A binder for this site on an archaeal DUF86 domain-containing protein faced a mixed chemical problem. The helices and adjoining loop presented greasy side chains interspersed with amides, charges and tyrosines, so covering the nonpolar surface risked burying polar groups without partners. All structures and binding effects described here came from computation, and none were measured.

Target sequence: MNKRIKDKIQDITIYLKQLSKIKSKTFNEYEKDFKTKAACERYFEKIAEATFDLAILVIKEKNLQIPEQDYEAFNILENEKIINIDLANKLRNMKGMRNIIAHQYGDVDDKIMYATISKGLSRDVKTFLKLVNKIN

Starting minibinder: MSREELKKLAKKLLRFIRNDPELAEELLKTGKRHDWDGSMEVFEEHKKRMKEAGEDEDEKDVNKAIKYILMYMIFNGPNPFDLLNQ

Modelled complex:
């Protein structure tokens, strides 16, 4: 396995573990704890960016053309049958959400952020990591 | 989200820019292909055109449309723009 791919998988795994440790059990707890909110937002950003970076590393390893647009990276992986369309859509949505939040200067509704990190983010990213491990 | 809720979402998003057919067509294209950066550029251009026309209230409506997109992304249903012709 490419060392950069292996290191990126390890980074993402650590970020997912840390996010799981810091995430509040309820939205009411989350809403009241500005330190937890800041940490969760930061780790969401780290996970989304590192997952996109991993997609680019896989594209490079397979000697495929680097995409010009972010959404195309997951199209390439889908076309190569590394990920199915359902996972590709979820990863495009995750990266899109990260980009929208950055465009809004980090000003995101607390309910939206809490739902994002609570509803399948970890599962979808872990599935991607397993698929990348399988082919590298 | 149900298919009916997703259809309503897509209609709401297009309604925010309905008086600009060029931007509405571009939103449809970018949304269908999950090019959310492209979709954001459409909304930013719409905000710019509304500001130039002196319609600040439509700018707030664009910010609401962005929130609807974020809500869709959480639930990961069928693509809302694919449902419009059904």
């Amino acid at each position: 396995m490419n060392k950069r791919i292996k290191d990126k998988i390890q980074d993402i795994t650590i970020y997912l573990k840390q996010l799981s440790k810091i995430k509040s059990k309820t939205f009411n707890e989350y809403e009241k704890d500005f330190k937890t909110k800041a940490a969760c937002e930061r780790y969401f950003e780290k996970i989304a960016e590192a997952t996109f970076d991993l997609a680019i590393l896989v594209i490079k390893e397979k000697n495929l053309q680097i995409p010009e647009q972010d959404y195309e990276a997951f199209n390439i992986l889908e076309n190569e049958k590394i990920i199915n369309i359902d996972l590709a859509n979820k990863l495009r949505n995750m990266k899109g959400m990260r980009n929208i939040i950055a465009h809004q200067y980090g000003d995101v509704d607390d309910k939206i952020m809490y739902a994002t990190i609570s509803k399948g983010l970890s599962r979808d990213v872990k599935t991607f990591l397993k698929l990348v491990n399988k082919i590298n | 989200m149900s298919r009916e809720e997703l259809k309503k979402l897509a209609k709401k998003l297009l309604r925010f820019i309905r008086n600009d057919p060029e931007l509405a067509e571009e939103l449809l294209k970018t949304g269908k292909r999950h090019d959310w950066d492209g979709s954001m550029e459409v909304f930013e251009e719409h905000k710019k055109r509304m500001k130039e026309a002196g319609e600040d209230e439509d700018e707030k409506d664009v910010n609401k449309a962005i929130k609807y997109i974020l809500m869709y992304m959480i639930f990961n249903g069928p693509n809302p723009f694919d449902l419009l012709n059904q």

Each step mutated the reference, meaning the best design up to that point, and was compared with it.

The first step changed Ile74 to Val in binder helix 4, and predicted affinity increased. Valine kept the packing against target Ile112 and Ala115 and added contact with Lys119. The smaller side chain may have settled more easily against this largely nonpolar patch. This variant became the reference.

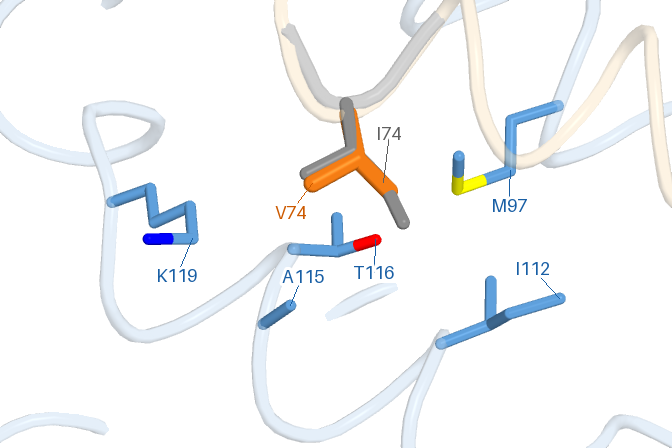
Ile74 to Val near target Ile112, Ala115 and Lys119, with the old side chain gray, the new one orange and target residues blue. Dashes in these pictures mark polar contacts in a single prediction; the discussion ignores those that don't recur across predictions.

Combining His34 to Thr, Trp36 to Glu, Ile66 to Tyr and Tyr72 to Thr was strongly disfavored by the calculation, which could not place the binder reliably. His34, in a loop, had hydrogen-bonded to target Asn89 and Asn93, while Trp36 in helix 3 had bonded to Asn93 and lain against Gly96. Glutamate would be a poor substitute for a broad ring over glycine's exposed backbone. The other two positions had only grazed the target, but no single mutation could be blamed.

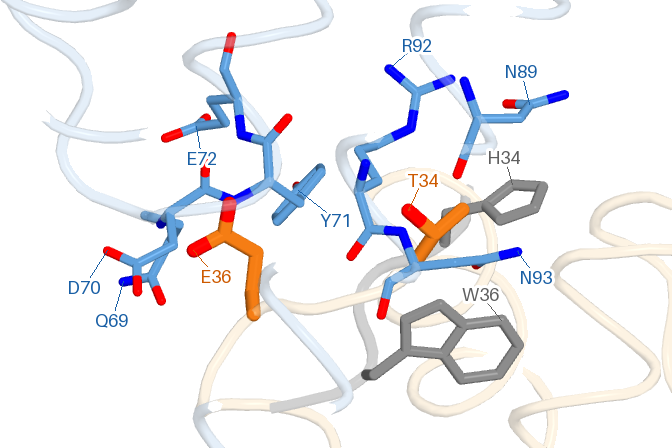
His34 to Thr and Trp36 to Glu, overlaid on the reference pose near target Asn89, Arg92 and Asn93.

Next came Arg33 to Phe, His34 to Met, Asp35 to Asn and Ile66 to Leu. This variant was predicted to bind far more weakly, and its position on the target was uncertain. Arg33 in helix 2 had hydrogen-bonded to target Tyr71, and both it and Asp35 had rested against that residue. Phenylalanine and methionine could not reproduce the hydrogen bonding of Arg33 and His34, a plausible part of the cost.

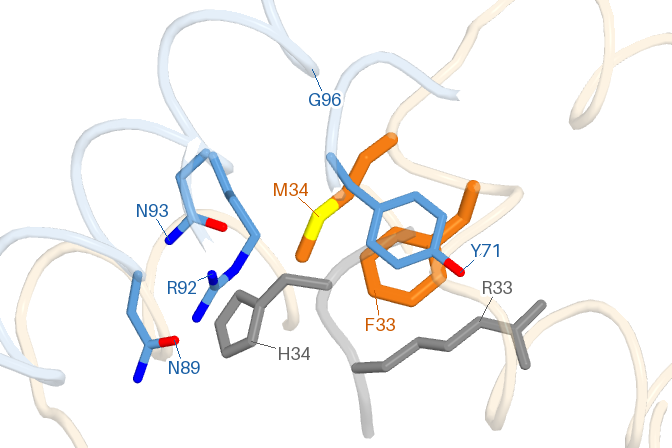
Arg33 to Phe and His34 to Met, overlaid on the reference pose near target Tyr71, Asn89 and Asn93.

In helix 4, Lys67 to Arg, Leu70 to Val, Tyr72 to Phe and Val74 to Arg were together predicted to destabilize the complex greatly. No dependable binding geometry emerged. Lys67 had formed a salt bridge with target Asp109, and Leu70 had nestled against Met97, Ile100 and Ile112. Shortening that leucine while putting a bulky charge at position 74 may have spoiled the hydrophobic contact.

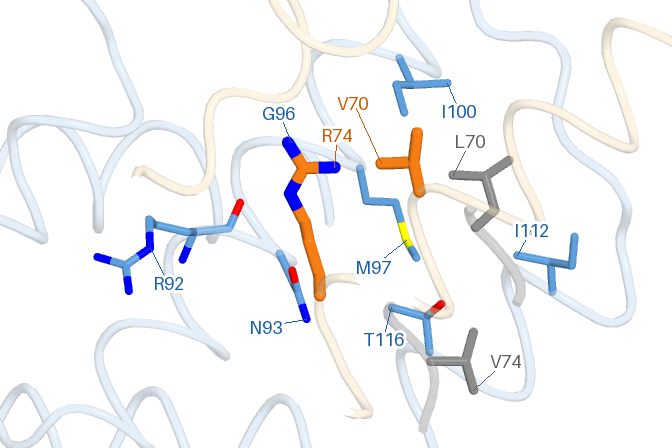
Leu70 to Val and Val74 to Arg, overlaid on the reference pose near target Met97, Ile100 and Ile112.

With Asp35 to Ser and Asp37 to Thr, predicted affinity fell sharply, and the binder's placement became doubtful. Asp37 in helix 3 had sat near target Asp70, so removing its charge might have looked helpful. However, it had also hydrogen-bonded to Asn99, and Asp35 had touched Tyr71. Those interactions, or the aspartates' role in shaping the start of the helix, may have outweighed the repulsion.

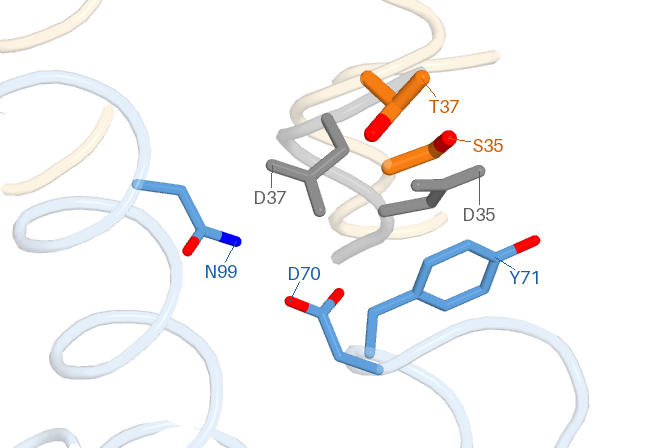
Asp35 to Ser and Asp37 to Thr near target Asp70, Tyr71 and Asn99.

The pairing of Arg33 to Met and Phe75 to Gly was predicted to bind much more weakly. Methionine still lay against target Tyr71 but lacked the hydrogen bond. Phe75 had only brushed Lys119, although glycine there could have loosened helix 4. The binder shifted, gaining a salt bridge from its Arg3 to target Asp109 while losing the one from Lys67, along with the bond from His34 to target Asn89.

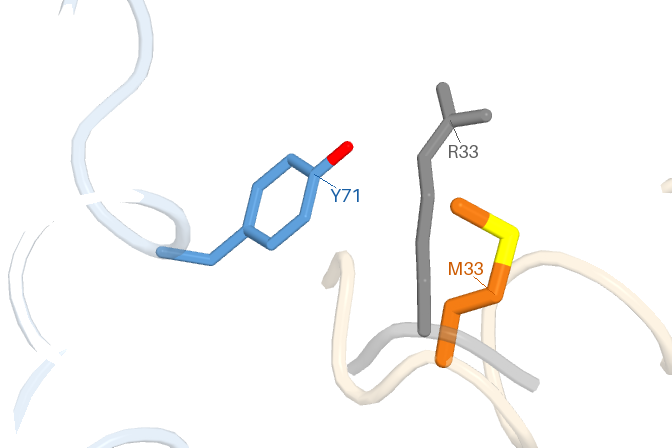
Arg33 to Met beside target Tyr71.

The following step introduced His34 to Arg, His46 to Met, Lys67 to Gln and Gly77 to Glu, and the calculation favored it. Arg34 kept the hydrogen bond to target Asn89 and the packing on Asn89 and Arg92, though not the bond to Asn93. Gln67 gave up Asp109 and Ile112 for the target's loop residue Tyr105. Positions 46 and 77 made no lasting contact.

The binder also moved. Its Met40 and Asn63 joined in around Tyr105, Leu70 left Met97 and Ile112, and Phe75 now lay against Met97, Ile112 and Thr116. Enclosing the tyrosine may have repaid the lost salt bridge, though no one mutation could be credited. All four were carried into the new reference.

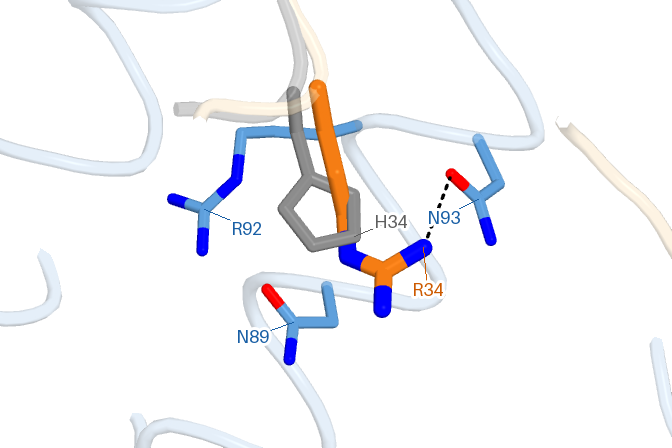
His34 to Arg near target Asn89, Arg92 and Asn93.

Changing Arg34 to Asn, Trp36 to Tyr, Glu44 to Val and Phe75 to Val brought a large decrease in predicted affinity. Asn34 traded target Asn89 for hydrogen bonds to Arg92 and Asn93, and Tyr36 still bonded to Asn93 but packed only on Gly96. Val44 made no stable contact, and Val75 scarcely reached the patch that phenylalanine had covered. With hydrogen bonding still plentiful, reduced packing seemed the likelier cause.

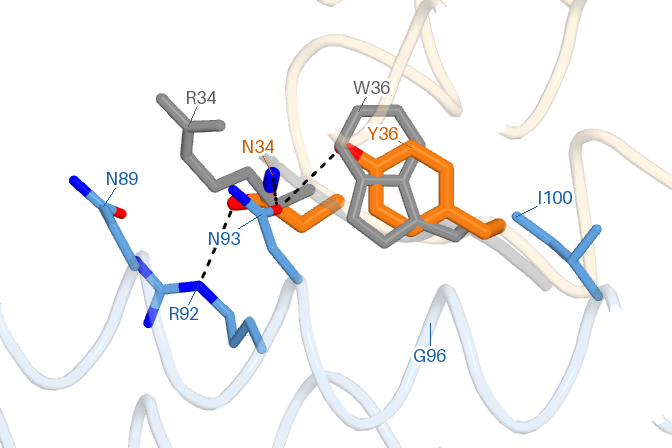
Arg34 to Asn and Trp36 to Tyr near target Asn89, Arg92, Asn93 and Gly96.

On its own, Glu44 to Leu in helix 3 was predicted to weaken binding. Glutamate had only skimmed target His103 and Tyr105, yet leucine held neither, and binder Gln67 and Leu70 also lost their packing on Tyr105. A polar side chain at this edge apparently helped keep the tyrosine engaged.

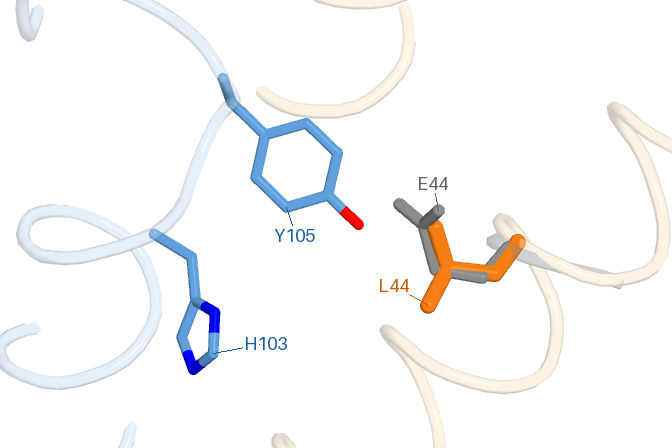
Glu44 to Leu near target His103 and Tyr105.

Arg3 to Ala with Phe75 to Asp was disfavored by the calculation. Arg3 in helix 1 lost a marginal contact with target Asp109, while Asp75 abandoned Met97, Ile112 and Thr116. The latter probably mattered more, since a short carboxylate is ill suited to a mostly nonpolar surface, but the two were not tested separately.

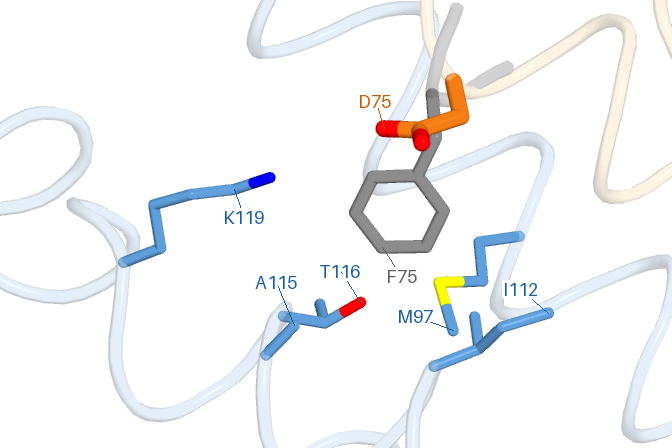
Phe75 to Asp near target Met97, Ile112 and Thr116.

After Arg33 to Tyr and Leu70 to Ala, the complex was predicted to be much less stable, with no trustworthy pose. Leu70 had spanned target Ile100 and Tyr105, where alanine would probably leave a gap. Tyrosine, despite its hydroxyl, might not have matched arginine's flexible reach to target Tyr71.

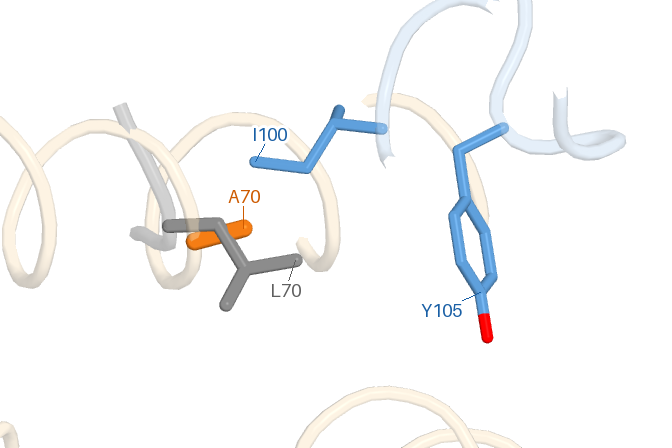
Leu70 to Ala near target Ile100 and Tyr105.

A variant carrying Phe75 to Tyr and Asn76 to Tyr was predicted to bind more tightly. Tyr75 packed against target Ile112 and Ala115, and Tyr76 also reached Ile112, whereas Asn76 had no persistent partner in the reference. Farther away, binder Glu44 gained a hydrogen bond to Tyr105 and Gln67 bonded to the backbone of Tyr105 and Gly106, although binder Met71 left Ile100. The paired rings may have seated helix 4 in a way that improved those loop contacts. Both mutations entered the reference.

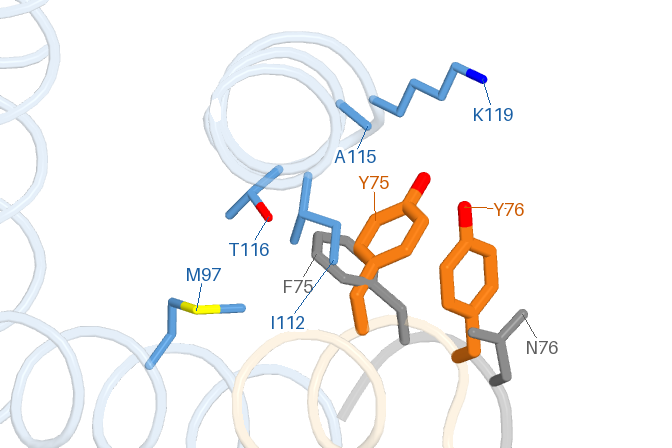
Phe75 to Tyr and Asn76 to Tyr near target Ile112 and Ala115.

Predicted affinity decreased with Arg33 to Leu and Arg34 to His. Leucine lost the hydrogen bond to target Tyr71 and only brushed it and Arg92. His34 preserved the packing on Asn89 and Arg92 and bonded to Asn93 in place of Asn89, making position 33 the likelier culprit.

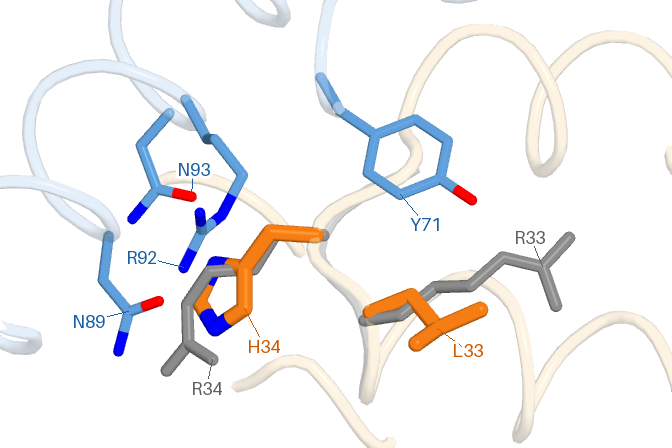
Arg33 to Leu and Arg34 to His near target Tyr71, Asn89, Arg92 and Asn93.

Arg33 to Leu alone was also predicted to destabilize the complex, so that mutation was enough to incur a penalty. Besides the weakened contact with target Tyr71, binder Asp37 lost its packing on Asn99 and Glu77 lost a hydrogen bond it had made to Asn93. Arginine's length and hydrogen bonding seemed to steady more than its immediate surroundings.

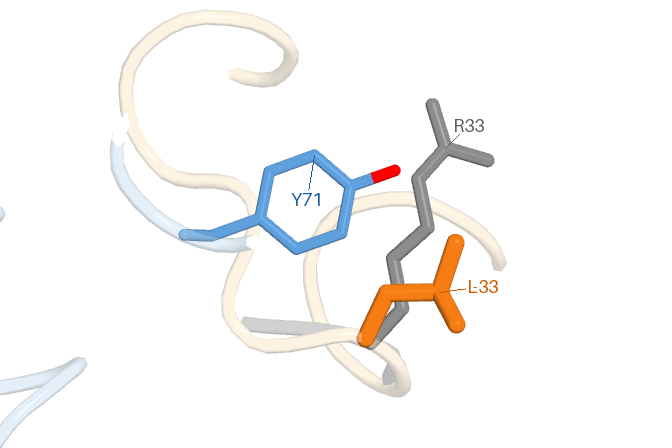
Arg33 to Leu beside target Tyr71.

The combination of Asp35 to Glu, Glu44 to Tyr, Leu70 to Tyr and Glu77 to Pro was heavily disfavored, and the calculation found no convincing arrangement. It replaced the glutamates that had bonded to target Tyr105 and Asn93, and it altered a contact with Tyr71. A tyrosine at position 70 may also have crowded Ile100 and Tyr105, but the individual effects remained unresolved.

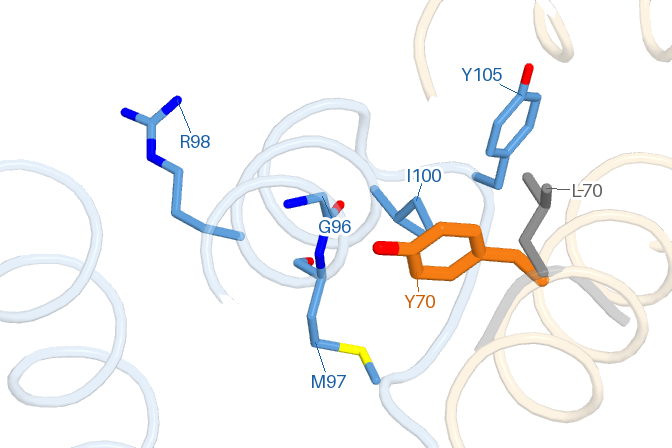
Leu70 to Tyr, overlaid on the reference pose near target Ile100 and Tyr105.

Leu28 to Glu, Arg33 to Gln, Arg34 to His and Tyr76 to Val gave a design predicted to bind far more weakly. Position 28 stayed clear of the interface, Gln33 hardly met target Tyr71, and His34 again swapped its hydrogen bond from Asn89 to Asn93. Val76 lost Ile112. Binder Tyr75 picked up Met97 and Thr116, but Glu44 and Gln67 lost their hydrogen bonds to the target loop, consistent with Tyr76 having supported that arrangement.

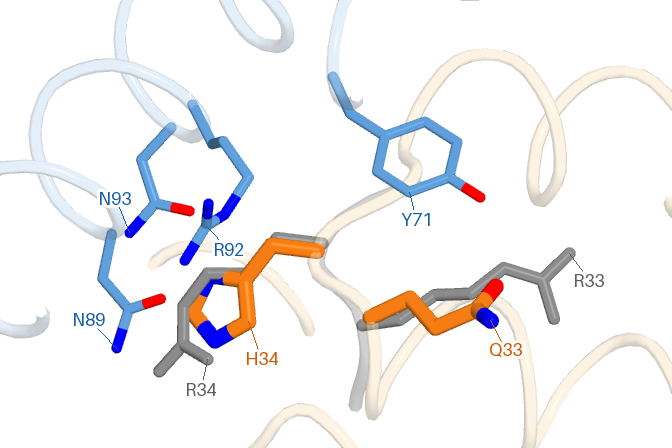
Arg33 to Gln and Arg34 to His near target Tyr71, Asn89, Arg92 and Asn93.

The best design overall was the one that introduced Tyr75 and Tyr76, while retaining Arg34, Met46, Gln67, Val74 and Glu77. It had a confidently modelled interface and was predicted to bind much more tightly than the start.

Its sequence: MSREELKKLAKKLLRFIRNDPELAEELLKTGKRRDWDGSMEVFEEMKKRMKEAGEDEDEKDVNKAIQYILMYMVYYEPNPFDLLNQ

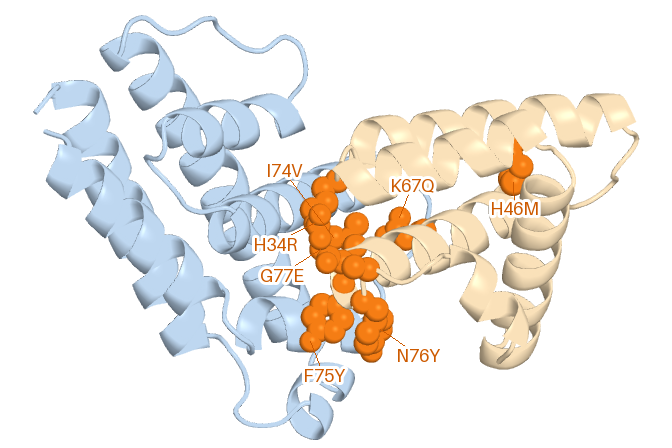
The final complex, with the target pale blue, the binder pale orange and side chains differing from the start shown as orange spheres.

The predictions favored long, hydrogen-bonding side chains at one end of the site, with binder Arg33 on target Tyr71 and Arg34 on Asn89 and Arg92. Beside them, Trp36 covered Asn93 and Gly96, and Asp37 bonded to Asn99. The center suited aliphatic residues, with binder Met40 and Leu70 against Ile100 and Tyr105, and Met71 and Val74 against Met97. Target Ile112 took aromatic rings from positions 75 and 76, while the Tyr105 loop took polar partners from Glu44 and Gln67.

The clearest changes to avoid were leucine at position 33 or 44, each disfavored alone. Resizing Leu70, replacing Asp35 and Asp37, and putting small or acidic residues at position 75 also fared poorly in the predictions, though only in combinations. Overall, the calculation preferred a well-filled nonpolar center with hydrogen bonds preserved around its rim.